# Nanobody design against an Archaeoglobi exonuclease domain-containing protein

The target was an exonuclease domain-containing protein from Archaeoglobi.

Target sequence (possibly a single domain): MEGNLRKIQFLSVDLETTGLNQKKDEIIAIGAVPIVGTRIMAGESYYRLLRPEKFKFESMKFHGLDPARLKTANNFSEIAEEVVELLRGKVLVGYAVEIDYGFLKRALKKEGYKLENRRIDVIDFERAVCYILGERPVEKMSLDSLAKKYKIDVSYRHNALADAFITAQIFQFQLLKILKYGIKTINMLFDLLKRVERDRHYHIF

Starting nanobody, numbered sequentially along the chain: QVQLVESGGGLVQAGGSLRLSCAASGFTNGIYSMAWYRQAPGKEREWVAAIYPRSGKTKYADSVKGRFTISRDNAKNTVYLQMNSLKPEDTAVYYCYVSNTYEYWGQGTQVTVSA

Modelled complex:
Amino acid sequence: MEGNLRKIQFLSVDLETTGLNQKKDEIIAIGAVPIVGTRIMAGESYYRLLRPEKFKFESMKFHGLDPARLKTANNFSEIAEEVVELLRGKVLVGYAVEIDYGFLKRALKKEGYKLENRRIDVIDFERAVCYILGERPVEKMSLDSLAKKYKIDVSYRHNALADAFITAQIFQFQLLKILKYGIKTINMLFDLLKRVERDRHYHIF
Amino acid sequence: QVQLVESGGGLVQAGGSLRLSCAASGFTNGIYSMAWYRQAPGKEREWVAAIYPRSGKTKYADSVKGRFTISRDNAKNTVYLQMNSLKPEDTAVYYCYVSNTYEYWGQGTQVTVSA
Repeated sequence: MEGNLRKIQFLSVDLETTGLNQKKDEIIAIGAVPIVGTRIMAGESYYRLLRPEKFKFESMKFHGLDPARLKTANNFSEIAEEVVELLRGKVLVGYAVEIDYGFLKRALKKEGYKLENRRIDVIDFERAVCYILGERPVEKMSLDSLAKKYKIDVSYRHNALADAFITAQIFQFQLLKILKYGIKTINMLFDLLKRVERDRHYHIF
Repeated sequence: QVQLVESGGGLVQAGGSLRLSCAASGFTNGIYSMAWYRQAPGKEREWVAAIYPRSGKTKYADSVKGRFTISRDNAKNTVYLQMNSLKPEDTAVYYCYVSNTYEYWGQGTQVTVSA
């Protein structure tokens, strides 16, 4: 079966940044957890702190990251090839993933690499799950509310790797639900996601 | 439990060669990269060369391209840096770097290139 969801390589990605502006803010941590089909590959996890070019002490305190460790960390250019290899052939999964994708795309472009990975946001996926199962979506969707819905332990949330692992577990539950419903290929999943987004916008008008 | 043991540093005349070794042990997770960095007195640490075990790709800093070769012994989890045509500006402490989920650094080995 071509595009069999149980064989697709996914990557749960979460970033810490100095702010939300992709043009002026910088990546200071990358956390990633590989997922093959429905299997979380914890032994292949990835975590990096990154030295920003412009150090913003006040914003670093908000992330709980030690400024001294950031000052001695590698910069993005020094790990870019590692990141390219990590992302190769993966469908990216995340919470608010378009923000993180934008940061990665811009950072990799500066290093001469083109980022073209397909992405799934767990918020969009939750809407699709609710749509096909006739369920009412959680009123205020966040990483915490989705973790609570799926009874996922969040007591150790303290960095991008932990958040990527929580997101991977949410995604795992969502994927199992659509597989049970009969959505079995990556193309069927993306078609569902597109249909749900289109119907949402239509009803808003 | 993770250990990186560097060896092969020393004093050498300009134009000479040295081979650095780094034996990596205690890794239970897959390795993303193995690399050499260097730091001269009063300078920032700089990346020198890397090998990426999953692709087999190697990369070099412009300052060492054509003179240095990074290689790996998969069976022993050992990474090497063959340094040829050494120059006085290659004088530095050389650090082994290995990464899996996290990053690990060796204690460093001194390389001194005399004129």

All structures and binding effects described here were predicted by computation, and none were measured.

## Round 1: S99Q

Ser99, in the binder's CDR3, hydrogen-bonded to the target's Arg48 and Glu82. With glutamine there, the design ranked worse than the starting nanobody, which remained the parent.

Gln99 still bonded to Arg48 and reached the backbone of target Tyr47, but only rested against Glu82. Binder residues 100 and 101 lost their backbone hydrogen bonds to Arg48, suggesting that the longer side chain displaced the loop.

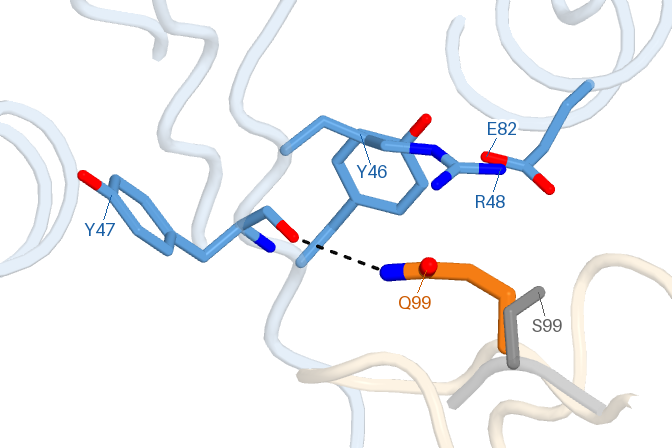
S99Q beside target Tyr46, Tyr47, Arg48 and Glu82, with the old side chain in gray, the new one in orange and target residues in blue. In every panel, a dashed line is a polar contact in that particular model; a bond that most other predictions lack is treated as absent in the text.

## Round 2: N100S

The binder's Asn100, also in CDR3, touched the target through a backbone hydrogen bond to Arg48. Predicted affinity rose sharply with serine, and this variant became the parent.

Ser100 kept that bond, and the gains appeared elsewhere. Binder Gly30 formed a backbone-to-backbone hydrogen bond with target Gly43, and binder Thr101 bonded to the side chain of target Ser45. A smaller residue may have let CDR1 and CDR3 settle more closely against the target.

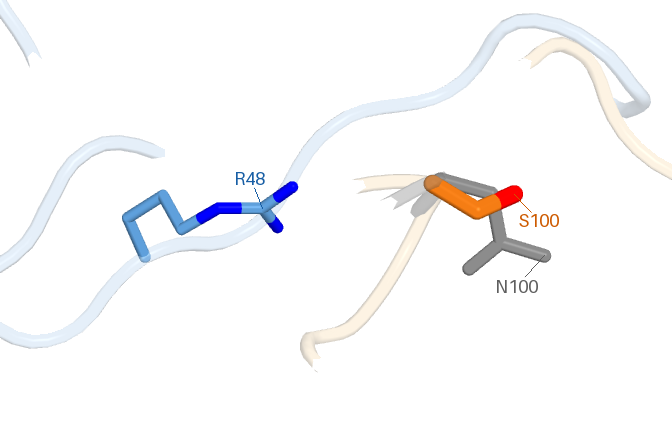
N100S shown with target Arg48.

## Round 3: R54Q

In CDR2, the binder's Arg54 formed a salt bridge with the target's Glu44. The glutamine variant scored far below the parent and was dropped.

Gln54 merely grazed target Glu85, and binder Thr101 lost its bond to the side chain of target Ser45. A shorter, neutral residue probably suited this acidic region less well than arginine.

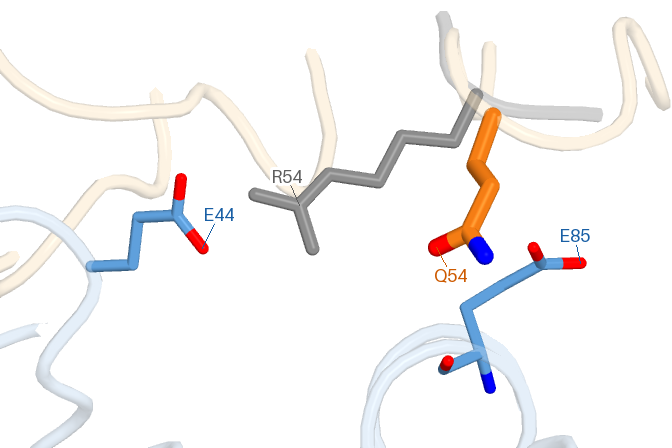
R54Q with the target's Glu44 and Glu85.

## Round 4: S100Q

The parent's Ser100 bonded to target Arg48 through its backbone. Glutamine at this position was expected to hurt binding, so serine stayed.

The bond to Arg48 survived. Binder Gly30, however, lost its backbone pairing with target Gly43, which bonded to binder Asn29 instead. Since asparagine and glutamine both trailed serine while making the same direct contact, a small side chain seemed to matter for the placement of the neighboring loop.

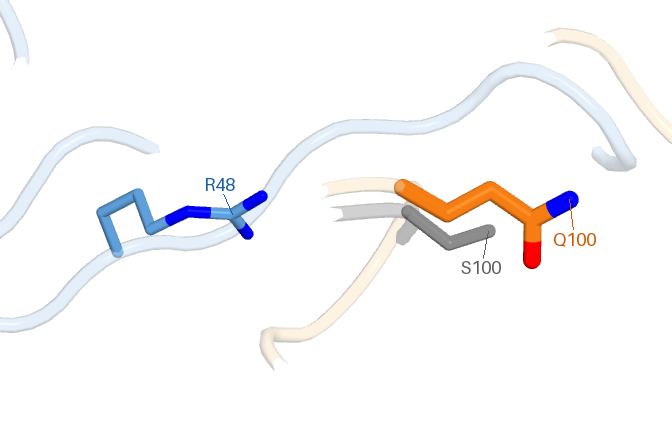
S100Q next to target Arg48.

## Round 5: T101G

Thr101 in the binder's CDR3 lay against target Ser45 and hydrogen-bonded to its backbone and side chain. Its own backbone paired with that of target Tyr47 and bonded to Arg48. The glycine variant was predicted to bind much worse than the parent and was discarded.

Gly101 retained the backbone bonds but lost all contact with Ser45. Binder Gly30, Tyr32 and Arg45 also lost hydrogen bonds to the target's backbone. Removing the side chain and adding flexibility probably loosened an anchor for the wider interface.

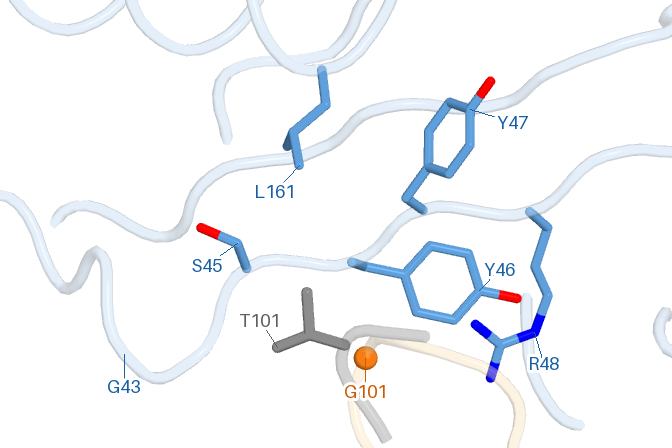
T101G among target Gly43, Ser45, Tyr46, Tyr47, Arg48 and Leu161.

## Round 6: G30A

Gly30, in the binder's CDR1, made a backbone-to-backbone hydrogen bond with target Gly43. Alanine ranked better than the parent, and G30A was carried forward alongside N100S.

Ala30 preserved the bond and added contact with target Glu44. Its methyl group likely filled a little space against this target loop, and may also have steadied CDR1, since alanine allows fewer backbone conformations than glycine.

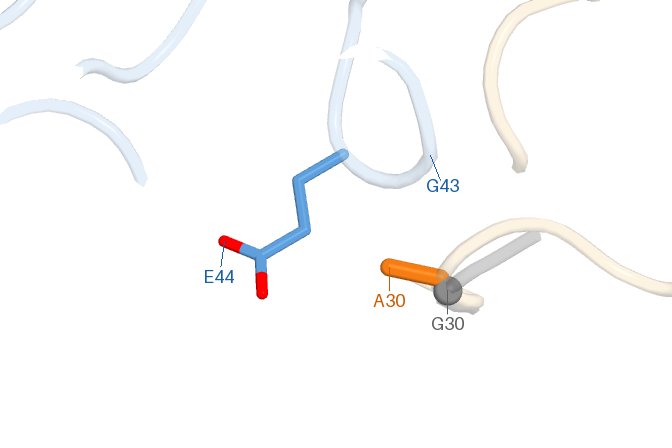
G30A beside the target's Gly43 and Glu44.

## Round 7: E103D

In the parent, Glu103 of CDR3 rested against the target's Arg48. Shortening it to aspartate raised predicted affinity, giving a new parent with G30A, N100S and E103D.

Asp103 kept both the negative charge and the contact with Arg48, while binder Tyr97 gained a hydrogen bond to target Asn74. The shorter side chain may have left room for that tyrosine to reach its partner.

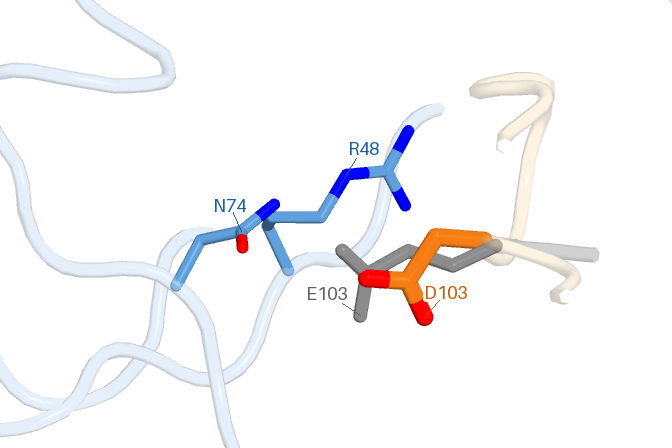
E103D with target Arg48 and Asn74.

## Round 8: S33Y

The binder's Ser33, in CDR1, hydrogen-bonded to Glu82 on a target helix. Tyrosine scored far below the parent and was not kept.

The variant could not be placed reliably on the target, so its contacts were unknown. Tyrosine also carries a hydroxyl, but at the end of a large ring that probably did not fit so close to the helix.

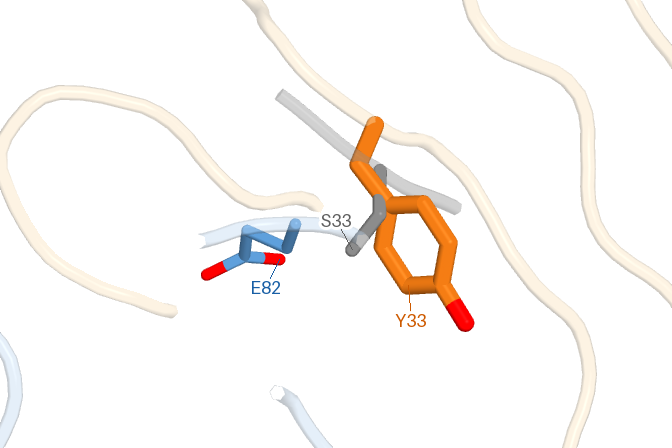
S33Y shown with target Glu82.

## Round 9: S99I

Binder Ser99 still linked the target's Arg48 and Glu82 through hydrogen bonds. With isoleucine in its place, predicted affinity fell steeply, and the parent was retained.

No trustworthy binding arrangement emerged. Isoleucine is bulkier than serine and its side chain cannot hydrogen-bond, so it was plausibly a poor match for a narrow space between charged residues.

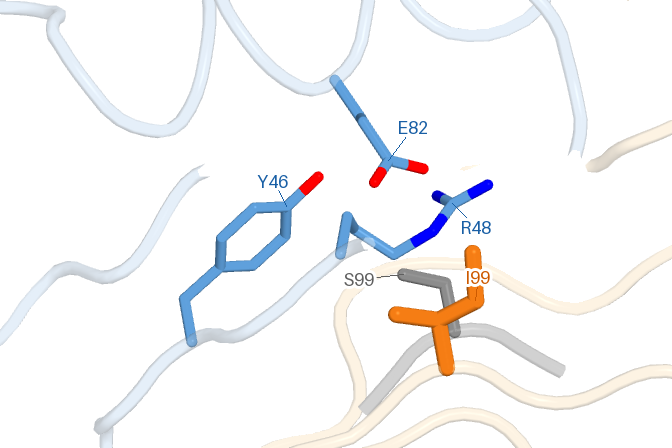
S99I near target Tyr46, Arg48 and Glu82.

## Round 10: Y32L

Tyr32 in the binder's CDR1 nestled against target Tyr46, Glu82 and Leu86 and hydrogen-bonded to the backbone of Glu44. The leucine variant ranked far worse than the parent and was set aside.

Leu32 still touched Tyr46 and Glu82 but lost Leu86 and the bond to Glu44. Binder Thr101 also lost its bond to the side chain of target Ser45. The site, between the target's strand and helix, appeared to need tyrosine's reach and hydroxyl as well as a hydrophobic surface.

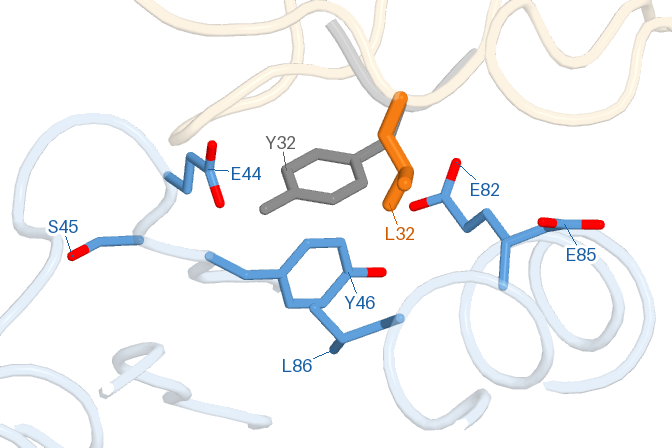
Y32L surrounded by target Glu44, Ser45, Tyr46, Glu82, Glu85 and Leu86.

## Round 11: N29F

The binder's Asn29, in CDR1, sat against target Gly43. Phenylalanine was expected to hurt binding badly relative to the parent, and asparagine stayed.

The modelling did not settle on a dependable complex. A large nonpolar ring may have crowded the target's loop or changed the shape of CDR1, though neither could be confirmed.

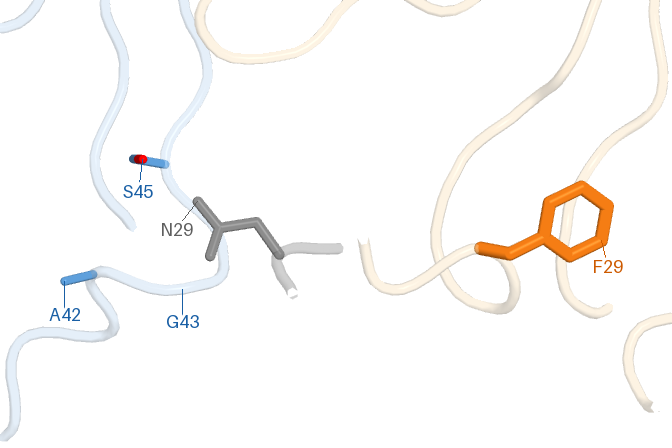
N29F laid onto the parent's pose, with target Ala42, Gly43 and Ser45.

## Round 12: T101S

Binder Thr101 pressed against target Ser45 and hydrogen-bonded to Ser45, Tyr47 and Arg48. Serine, which differs only in lacking a methyl group, scored far below the parent and was not adopted.

Ser101 preserved the hydrogen bonds and lost only the close packing against Ser45. Glycine had lost that packing too, which pointed to threonine's methyl group as important. Threonine's branched side chain may also favor the extended backbone needed to pair with the target's strand.

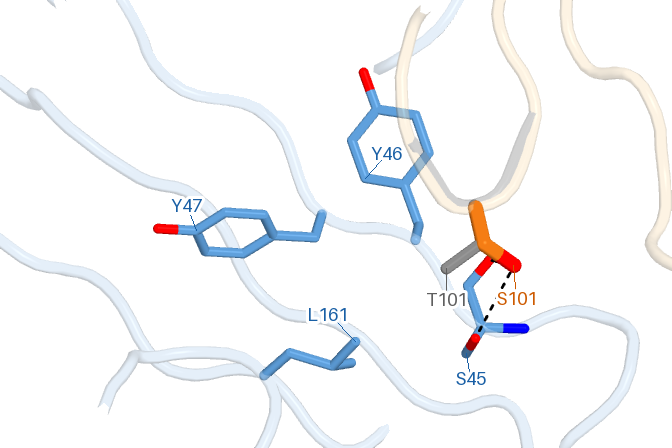
T101S with target Ser45, Tyr46, Tyr47 and Leu161.

## Round 13: Y102K

In CDR3, the binder's Tyr102 lay against the target's Tyr47. The lysine variant was predicted to bind far worse, leaving the parent unchanged.

Its position on the target was too uncertain for contacts to be read. Lysine removed an aromatic surface and would have brought positive charge near target Arg48, and either change could have been responsible.

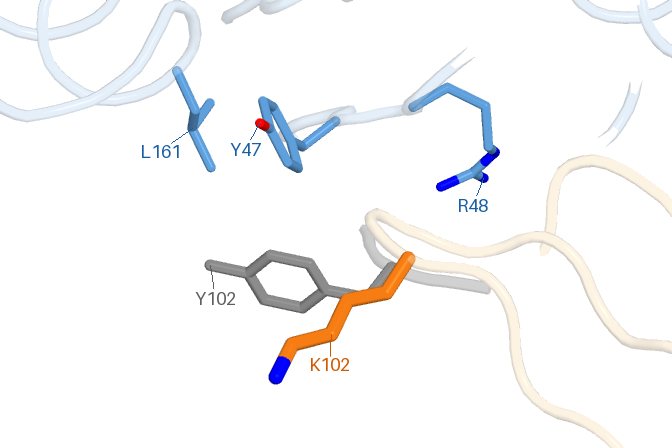
Y102K laid onto the parent's pose, with target Tyr47, Arg48 and Leu161.

## Round 14: S55K

Ser55, in the parent's CDR2, hydrogen-bonded to Glu85 on the target's helix. Predicted affinity dropped markedly with lysine, and the substitution was discarded.

Lys55 leaned against Glu85 but formed neither a hydrogen bond nor a salt bridge, despite their opposite charges. Serine's short side chain apparently placed its hydroxyl at a suitable distance, which the long, flexible lysine did not reproduce.

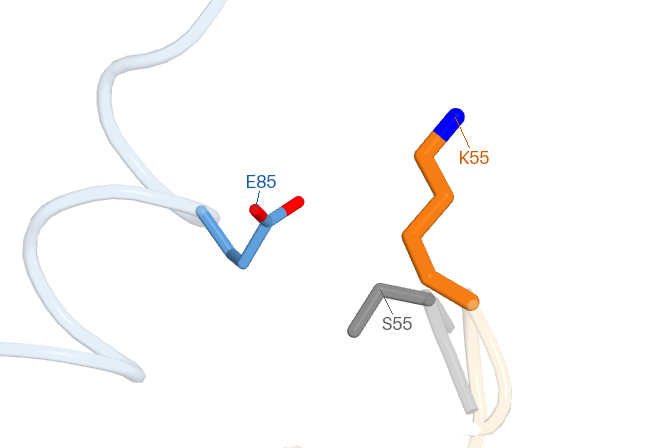
S55K beside target Glu85.

## Round 15: S55G

The same binder serine, bonded to target Glu85, was next replaced with glycine. This variant ranked far worse than the parent, so Ser55 remained.

Gly55 made no consistent contact with the target. Binder Tyr32 also slipped away from target Glu82, and framework Tyr37 lost its packing against target Asn74. A larger and a smaller residue had now both done poorly, and their shared loss of the Glu85 hydrogen bond was the simplest explanation.

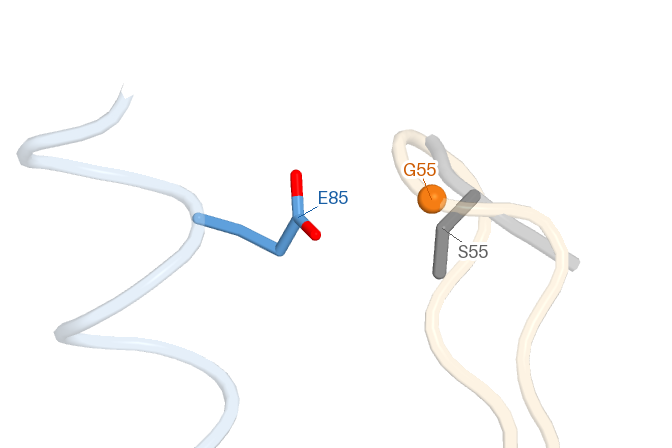
S55G shown with target Glu85.

## Round 16: S99V

Valine replaced binder Ser99, the hydrogen-bond partner of target Arg48 and Glu82. The design scored far below the parent and went no further.

Val99 touched both residues without bonding to either. Binder Tyr32 traded contact with target Glu82 for Glu44, and framework Tyr37 and Arg45 lost contacts with target Asn74. Even this modest nonpolar side chain seemed to shift the binder while leaving the charged groups without their partner.

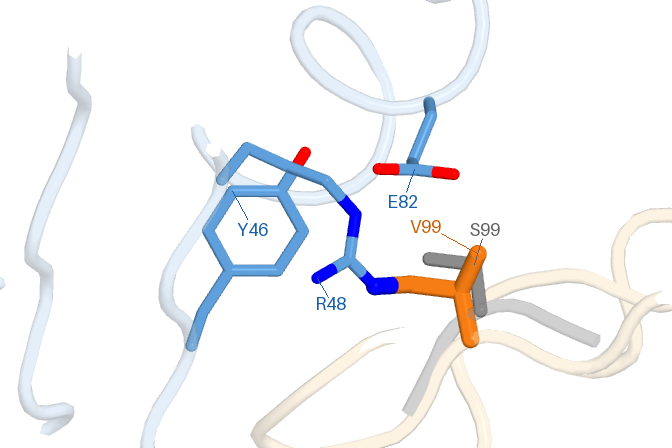
S99V among target Tyr46, Arg48 and Glu82.

## Round 17: S99N

Here Ser99, bonded to target Arg48 and Glu82, was exchanged for asparagine. The substitution was expected to hurt binding severely, and the parent stood.

Asn99 kept the hydrogen bonds and pressed against both partners. Binder Tyr102 gained contact with target Leu161, but binder Arg45 lost its bond to target Asn74, and Thr101 its bond to the Ser45 side chain. Polarity alone was therefore not enough. All four replacements at position 99 were larger than serine, making limited space the likeliest common cause.

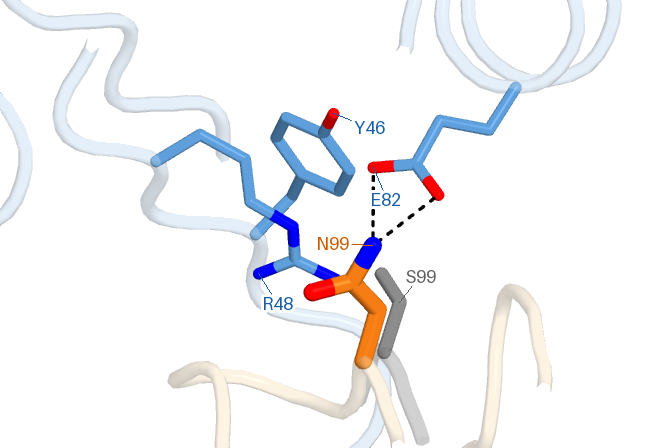
S99N with target Tyr46, Arg48 and Glu82.

## Round 18: N29L

Binder Asn29, resting against target Gly43, was changed to leucine. The variant ranked far worse than the parent and was not kept.

As with phenylalanine, no reliable complex was obtained. Leucine is close to asparagine in size, so bulk alone was an unlikely cause. The polar amide may help shape CDR1, although the parent's contacts did not explain the effect.

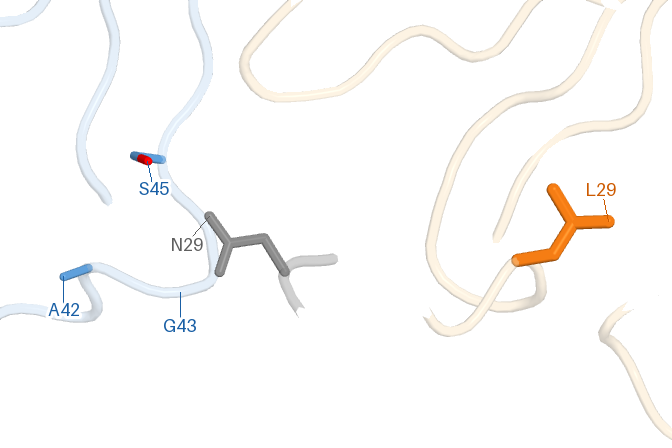
N29L laid onto the parent's pose, with target Ala42, Gly43 and Ser45.

## Final design and target preferences

The best design was the round 7 variant, carrying G30A+N100S+E103D. It ranked far better than the starting nanobody, and its interface was predicted with confidence.

Final sequence: QVQLVESGGGLVQAGGSLRLSCAASGFTNAIYSMAWYRQAPGKEREWVAAIYPRSGKTKYADSVKGRFTISRDNAKNTVYLQMNSLKPEDTAVYYCYVSSTYDYWGQGTQVTVSA

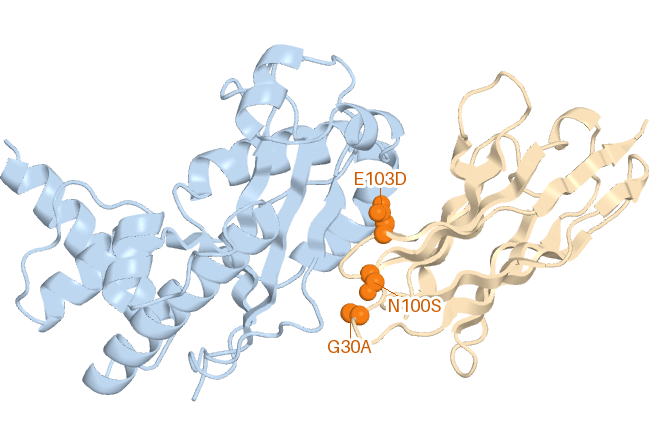
The final complex, with the target in pale blue, the binder in pale orange and side chains that differ from the start as orange spheres.

Along the target's loop and strand from Gly43 to Arg48, the predictions favored backbone pairing supported by compact side chains: alanine at binder position 30, serine at 100, threonine at 101 and aspartate at 103. They also favored polar asparagine at 29, and tyrosines at 32, spanning target Tyr46 and Leu86, and at 102, against target Tyr47.

On the acidic helix, the predictions favored serines at binder positions 33 and 99 for target Glu82, with Ser99 also reaching Arg48, and at 55 for Glu85. Arginine was preferred to glutamine at 54, although in the final model it had lost its salt bridge and sat near the target's positively charged Lys90. Binder Tyr52, Lys57 and Lys59 around target Glu81, and Tyr37, Arg45 and Tyr97 at target Asn74, also contributed contacts but were never varied.

Overall, the predictions favored a close fit and short hydrogen bonds. They argued against enlarging the interface serines, removing the hydroxyl at 55, trimming Thr101, replacing the tyrosines at 32 and 102 with non-aromatic residues, or making position 29 hydrophobic.